User: What kind of surface does the binder cover on this target, a chromosome segregation ATPase from Cyanobacteriota, or possibly one domain of it?

The target sequence is: MARARQLAQEGSYQEAIATATQIGSNRALYDEAQSDISSWQGRVQGRQKLQQAYRAAETGTPAALAAAIALASEVPADSATRSDADLIINQWSWQILSLATAQASSNLPSAVEMARQVPPRTEAYNAAQLKIQEWQQQQPVLPDDLQ

The starting minibinder is: NEEEEDVELTEEEEKALYKMQGAVTRAQLKLLKTAFKADEILEQSPGNEAAKEVLKKAEKELPKLRRLRRKIRRILRRNRRRRQ

Here is the predicted structure of the unmutated complex.
Amino acid sequence: MARARQLAQEGSYQEAIATATQIGSNRALYDEAQSDISSWQGRVQGRQKLQQAYRAAETGTPAALAAAIALASEVPADSATRSDADLIINQWSWQILSLATAQASSNLPSAVEMARQVPPRTEAYNAAQLKIQEWQQQQPVLPDDLQ
Amino acid sequence: NEEEEDVELTEEEEKALYKMQGAVTRAQLKLLKTAFKADEILEQSPGNEAAKEVLKKAEKELPKLRRLRRKIRRILRRNRRRRQ
Repeated sequence: MARARQLAQEGSYQEAIATATQIGSNRALYDEAQSDISSWQGRVQGRQKLQQAYRAAETGTPAALAAAIALASEVPADSATRSDADLIINQWSWQILSLATAQASSNLPSAVEMARQVPPRTEAYNAAQLKIQEWQQQQPVLPDDLQ
Repeated sequence: NEEEEDVELTEEEEKALYKMQGAVTRAQLKLLKTAFKADEILEQSPGNEAAKEVLKKAEKELPKLRRLRRKIRRILRRNRRRRQ
């Protein structure tokens, strides 16, 4: 156990998992090792999910950022990486709104569509809804029966 | 171990803490992005020593940034309650 904890401190969670798994001679040590293994596995899974989210965000479009938010939201609430995930989610929510705002000067319908990509329960959601209302008041609503 | 950071803040002190919170948040986001890029490199090249060093630094620094951000947030939340 001491070597496994040392490896985790040095950022080698997968190596720490392998070392602790080799423990098996005492039931008390076994129970402690299984608890440590479960905790380290949870950190690896949360980090992997965040990596997937960053990959999805690479194109930087509102749709890609919304998909990235959905992936980061899958990090378990009790994971040590959950606070990192929440930070990233809220940063991406503001980035979507920033992209929508930049579009509003040249294409209000597109800006509205972009702002609708901001997911609920993110920091930028209420601001995005206010901007949608503002932008829809700036463009006339024509009946579709003109087609 | 919070020190004397729970007294009522001036407007200038509160603004400075919000600015510091933003700077710490940006630093944490940059470090996470760098660490995830190093993870990708190690998936393809497990022996890459530069990528291992990036992850080792991130493991050391991320807890410091999380603690600092949490402390700033606690001070700002406590100050809002006192103004109620």

Reply: The surface is mostly helical, with a few loop residues, and mixes charged and polar side chains with leucines and aromatic rings. All structures and outcomes here are predictions, with no binder made or tested. Each trial edits the best binder so far, called the working design, and is compared with it. The starting binder has no reliably predicted position on the target.

User: What does L32F, in the binder's first helix, do?

Reply: The modelled interface deteriorates. Phenylalanine offers a larger nonpolar surface than leucine, but neither version docks reliably, so contacts cannot explain the difference.

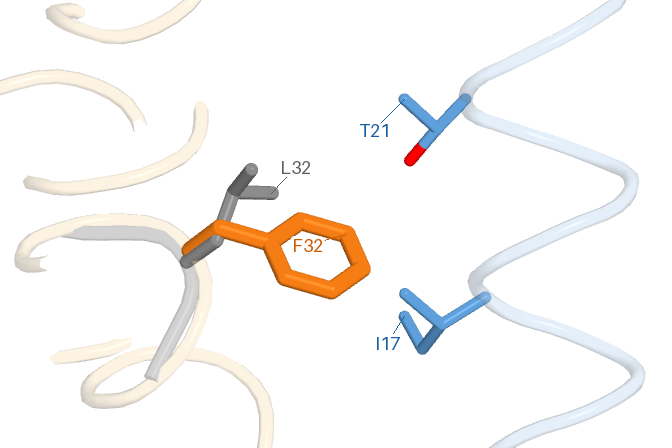
L32F near target I17 and T21, with the old binder laid onto the new pose, the old side chain gray, the new one orange and target residues blue. Each close-up shows one of several predicted models, with close polar atoms joined by dashes; the text counts only contacts that most of the models share.

User: And L55F, in the second helix?

Reply: The modelled interface holds about level. The new ring rests against target R47, whose flat charged end can suit an aromatic neighbor, but this brings no clear gain. The edit is dropped.

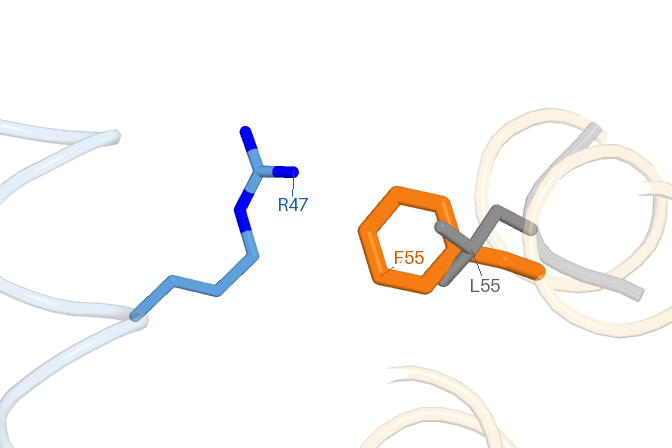
L55F with target R47.

User: What about K37R with E59I?

Reply: Together they make the modelled interface deteriorate. One keeps a positive charge on the first helix, and the other trades an acid for a nonpolar side chain on the second. Docking remains uncertain, leaving the cause unknown.

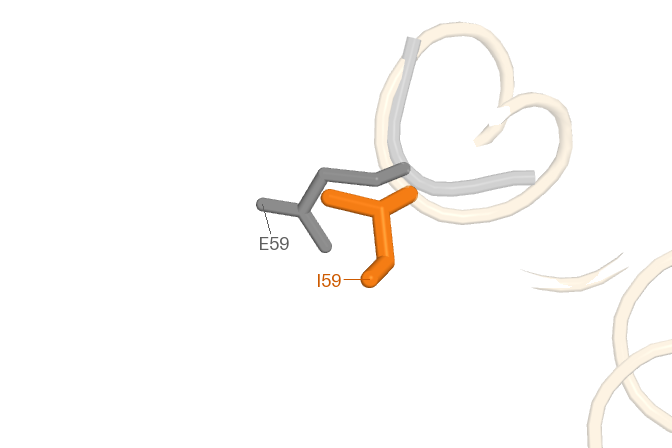
E59I, with the old binder laid onto the new pose and no target residue close enough to draw.

User: Suppose the first helix takes E13Q, K33L, A35V and K37D.

Reply: The modelled interface deteriorates. The set removes two charges, reverses another and enlarges an alanine, but there are no dependable contacts to single out a culprit.

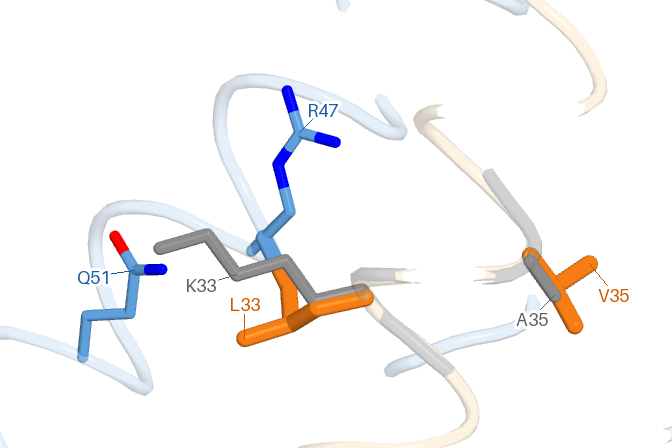
K33L and A35V near target R47 and Q51, with the old binder laid onto the new pose.

User: How do E59D and R69M fare?

Reply: Here too the modelled interface deteriorates. The second helix gets a shorter acid and loses a positive charge, and the binder still finds no definite seat. The starting sequence remains the working design.

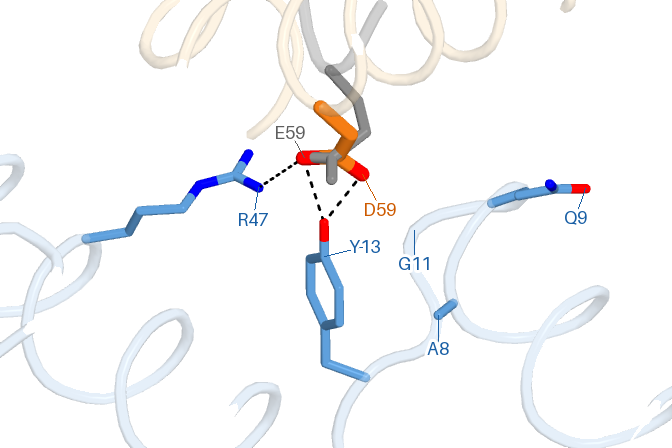
E59D with target A8, Q9, G11, Y13 and R47.

User: What happens with D39Q, in the first helix?

Reply: The modelled interface improves, and this becomes the working design. The binder now has a credible placement, with its Q39 against target Q51. The longer, neutral side chain may help this arrangement settle, though without a reliable earlier pose that is only an inference.

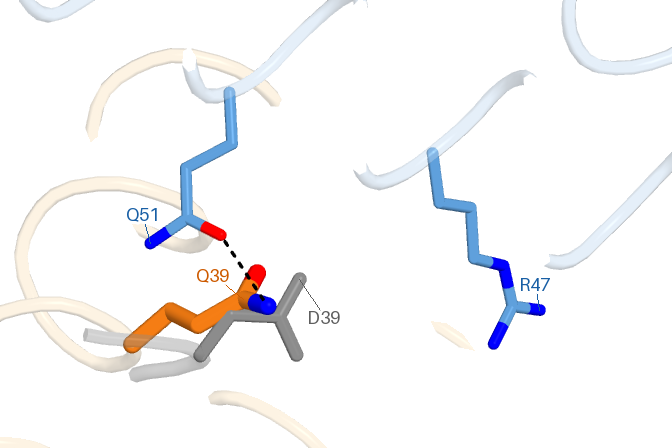
D39Q with target R47 and Q51.

User: And L29K, on the same helix?

Reply: The modelled interface deteriorates sharply. In the working design, binder L29 nestles against target L87, I88 and Q91, and with lysine the docking becomes uncertain. A charged tip probably fits poorly in this largely nonpolar patch.

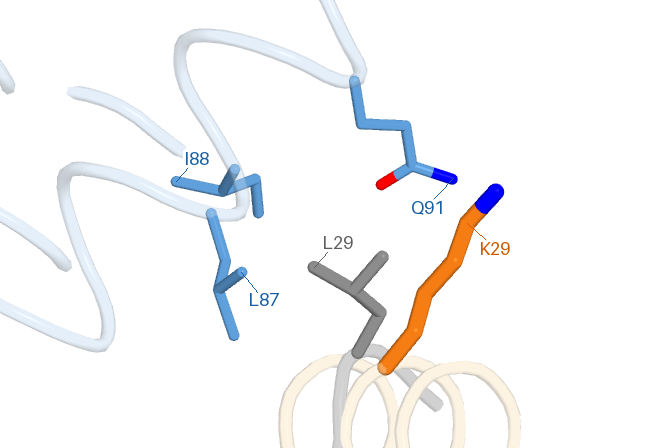
L29K with target L87, I88 and Q91, the variant laid onto the earlier design's pose.

User: What comes of L32I plus E40K?

Reply: The modelled interface deteriorates, and the placement is no longer dependable. Binder L32 touches target D84, while binder E40 forms a salt bridge with target R55 and lies near target E58. Lysine could relieve repulsion from E58, but would repel R55. Isoleucine also changes the packing shape, so either edit could be responsible.

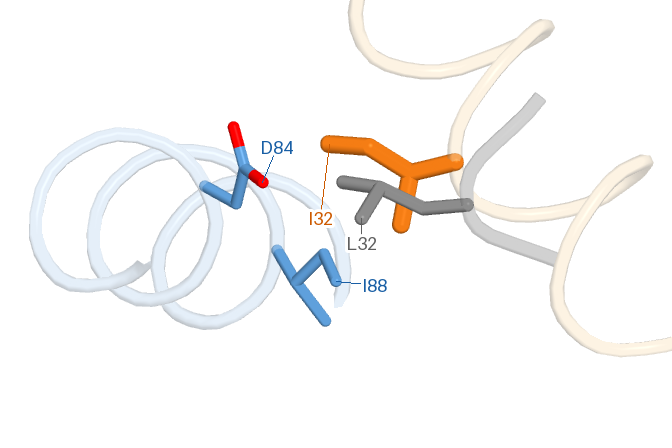
L32I with target D84 and I88.

User: What about R69K alone?

Reply: With that swap the modelled interface deteriorates. Binder R69 lies against target L87, whereas the lysine variant has no settled position. Both residues are positive, so shape may matter here: lysine lacks a flat group to lay against the leucine.

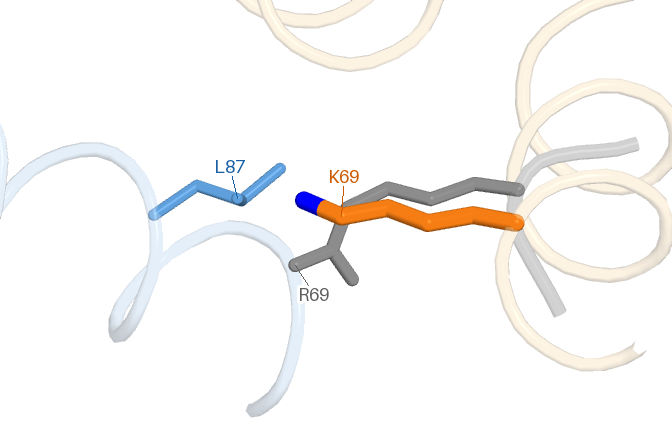
R69K with target L87.

User: Now take K33Y, F36Y, E40W and E43Q together.

Reply: The modelled interface deteriorates, and reliable docking is lost. In the working design, binder K33 touches target Y54, and binder F36 sits against target L50, Q51 and Y54. Binder E40 and E43 both pair with target R55, and E43 also hydrogen-bonds to Q51. Removing both acids is a plausible cost, but the added aromatic bulk could matter too.

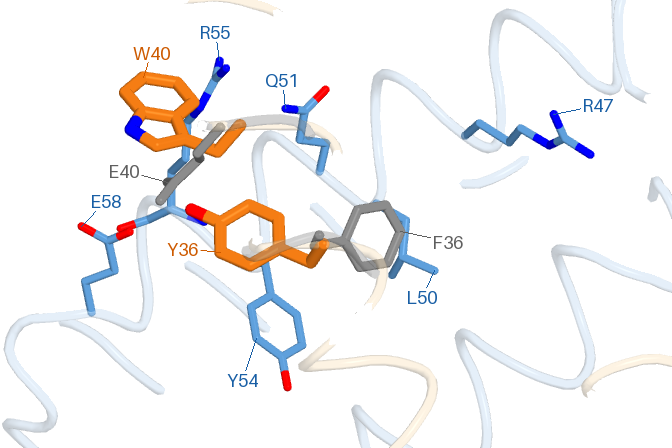
F36Y and E40W with target R47, L50, Q51, Y54, R55 and E58, the variant laid onto the earlier design's pose.

User: How does L29V compare?

Reply: It brings a large deterioration in the modelled interface, with no trustworthy placement left. Valine is nonpolar but shorter, and may fail to reach target L87, I88 and Q91. Taken with the lysine result, this suggests the position needs both leucine's length and its nonpolar tip.

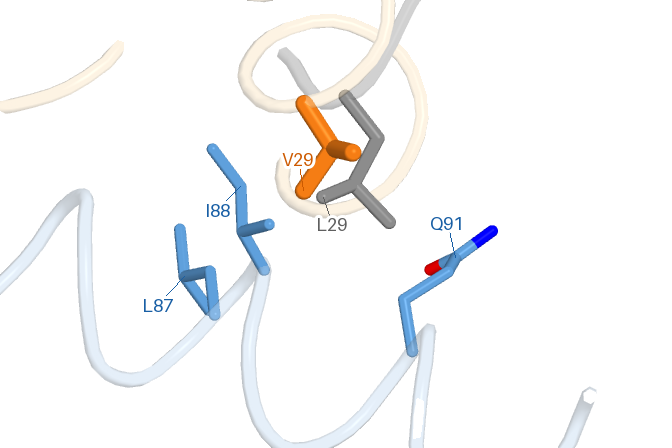
L29V with target L87, I88 and Q91, the variant laid onto the earlier design's pose.

User: And E40I combined with R69K?

Reply: The modelled interface deteriorates greatly, and the binder's position becomes uncertain. Isoleucine cannot keep the salt bridge to target R55, and the arginine beside target L87 is replaced again. R69K alone does less harm, which suggests that losing binder E40 adds a cost of its own.

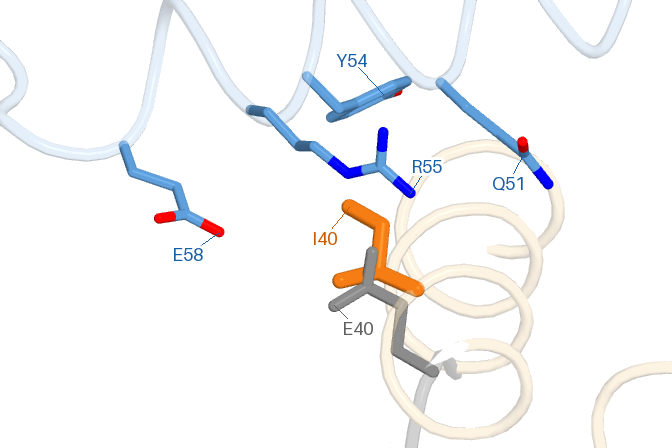
E40I with target Q51, Y54, R55 and E58, the variant laid onto the earlier design's pose.

User: What do F36W and K52R do?

Reply: The modelled interface improves, and both enter the working design. Where binder F36 meets target L50, Q51 and Y54, the broader tryptophan meets Q51, Y54 and E58. Binder Q39 gains contact with target R47 and binder E40 hydrogen-bonds to Q51, while binder K33 leaves Y54. Position 52, on the second helix, makes no lasting contact with either side chain. That points toward the tryptophan, though neither edit is tried alone.

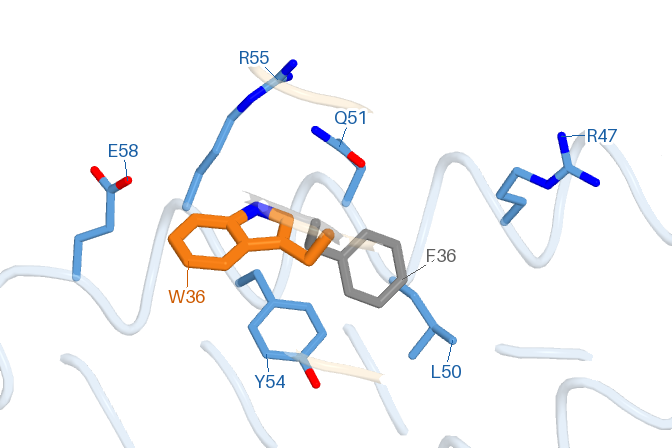
F36W with target R47, L50, Q51, Y54, R55 and E58.

User: What about K56A with R69H?

Reply: The modelled interface deteriorates severely, leaving no dependable docking. Binder K56 only grazes target E10, but alanine removes any attraction to that acid. Histidine shortens the side chain that rests on target L87. The two effects cannot be separated.

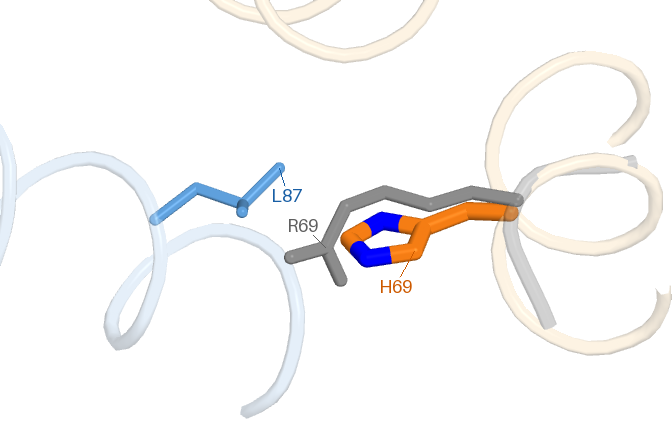
R69H with target L87, the variant laid onto the earlier design's pose.

User: Suppose the edits are T25I, E59D, L62F and R66K.

Reply: A steep deterioration of the modelled interface follows, and the placement becomes unreliable. In the working design, binder T25 touches target L87, and binder L62 has no consistent partner. Binder E59 lies on target G11 and pairs with R47, while binder R66 lies on target A80 and pairs with D84. Aspartate and lysine keep the charges but shorten the reach, which may strain those salt bridges. No single edit can be blamed.

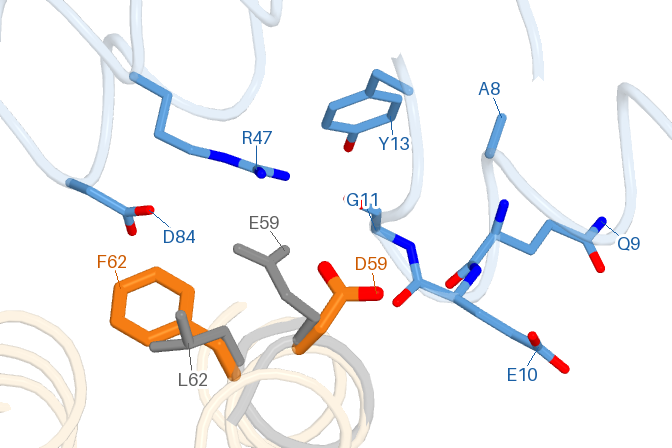
E59D and L62F with target A8, Q9, E10, G11, Y13, R47 and D84, the variant laid onto the earlier design's pose.

User: And A35V with R69H?

Reply: The modelled interface deteriorates by a wide margin, with no clear seat for the binder. Its A35 has no regular target contact to lose, while its R69 lies on target L87. This set and the K56A set share R69H, so histidine may fit poorly in this arrangement, but it is never isolated.

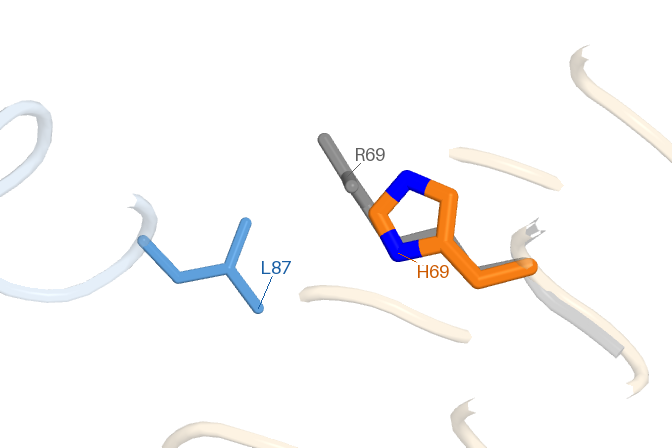
R69H with target L87, the variant laid onto the earlier design's pose.

User: What happens with L32F, A35V, Q39D and R69H?

Reply: The modelled interface improves greatly, and all four are carried into the working design. The binder shifts on the target. Its position 32 goes from touching target D84 and I88 to laying a ring against L50, Y54 and D84. Binder V35 reaches target R47, and the restored binder D39 replaces glutamine's packing on R47 and Q51 with a salt bridge to R47. Binder H69 keeps the contact with target L87 and adds a hydrogen bond to Q91.

Binder Q21 and T25 also gain contact with Q91, T25 through a hydrogen bond. In exchange, binder Q28 loses its hydrogen bond to D84, and both Q28 and L29 leave L87.

Adding L32F and Q39D thus reverses the result of A35V with R69H, although L32F alone sets the starting binder back. These side chains seem to depend on one another and on the shifted pose.

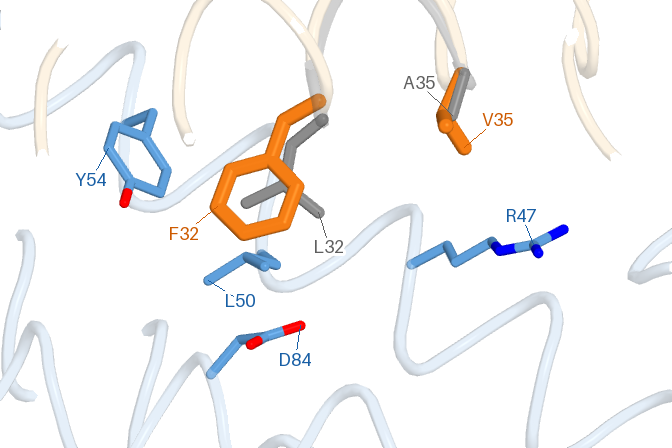
L32F and A35V with target R47, L50, Y54 and D84, the old binder laid onto the new pose.

User: How about D39T, R52V, L55I and R73K?

Reply: The modelled interface deteriorates drastically, and docking becomes uncertain. Threonine gives up the salt bridge to target R47. Valine removes binder R52, which now touches target L7 and pairs with E15, despite lying near positive R3. Isoleucine reshapes the side chain resting on target G11 and S12, and lysine may alter the pairing with target E123. The lost salt bridges are likely contributors, but individual costs are unknown.

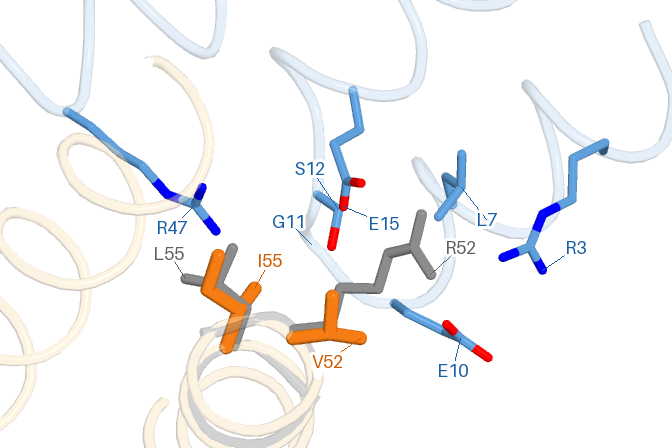
R52V and L55I with target R3, L7, E10, G11, S12, E15 and R47, the variant laid onto the earlier design's pose.

User: Which design is best overall?

Reply: The one carrying L32F, A35V, F36W, K52R and R69H, with position 39 back at aspartate. Its modelled interface is confidently placed and greatly improved over the start.

Its sequence is: NEEEEDVELTEEEEKALYKMQGAVTRAQLKLFKTVWKADEILEQSPGNEAAREVLKKAEKELPKLRRLHRKIRRILRRNRRRRQ

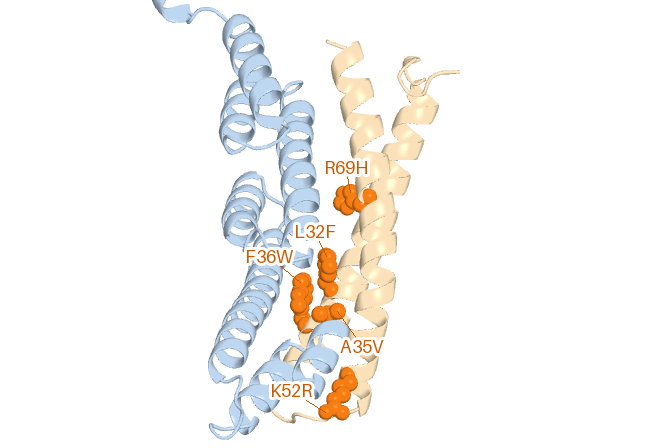
The whole final complex, with the target pale blue, the binder pale orange and side chains that differ from the start as orange spheres.

User: So what does this target want from a binder?

Reply: The predictions favor a nonpolar and aromatic center on the binder's first helix. Binder F32 and W36 cover target L50 and Y54, with L29 also against Y54 and V35 against R47. W36 additionally hydrogen-bonds to the backbone of R47.

Around that center they favor complementary charges: binder acids D39 and E59 for target R47, and binder arginines at 52 for target E15, at 66 for D84, and at 73, 77 and 80 for E123. Hydrogen-bonding side chains at binder 25 and 69 suit target Q91, and binder L55 covers the G11 and S12 loop. Several of these roles rest on modelled contacts alone.

The predictions discourage lysine or valine at binder 29, lysine at 69 and removing the acid at 40, all judged before the pose shift. Sets that remove or shorten salt-bridging side chains also fare poorly. Above all, they favor judging edits in combination, since a side chain that appears in a setback can belong to the best modelled interface once its neighbors change.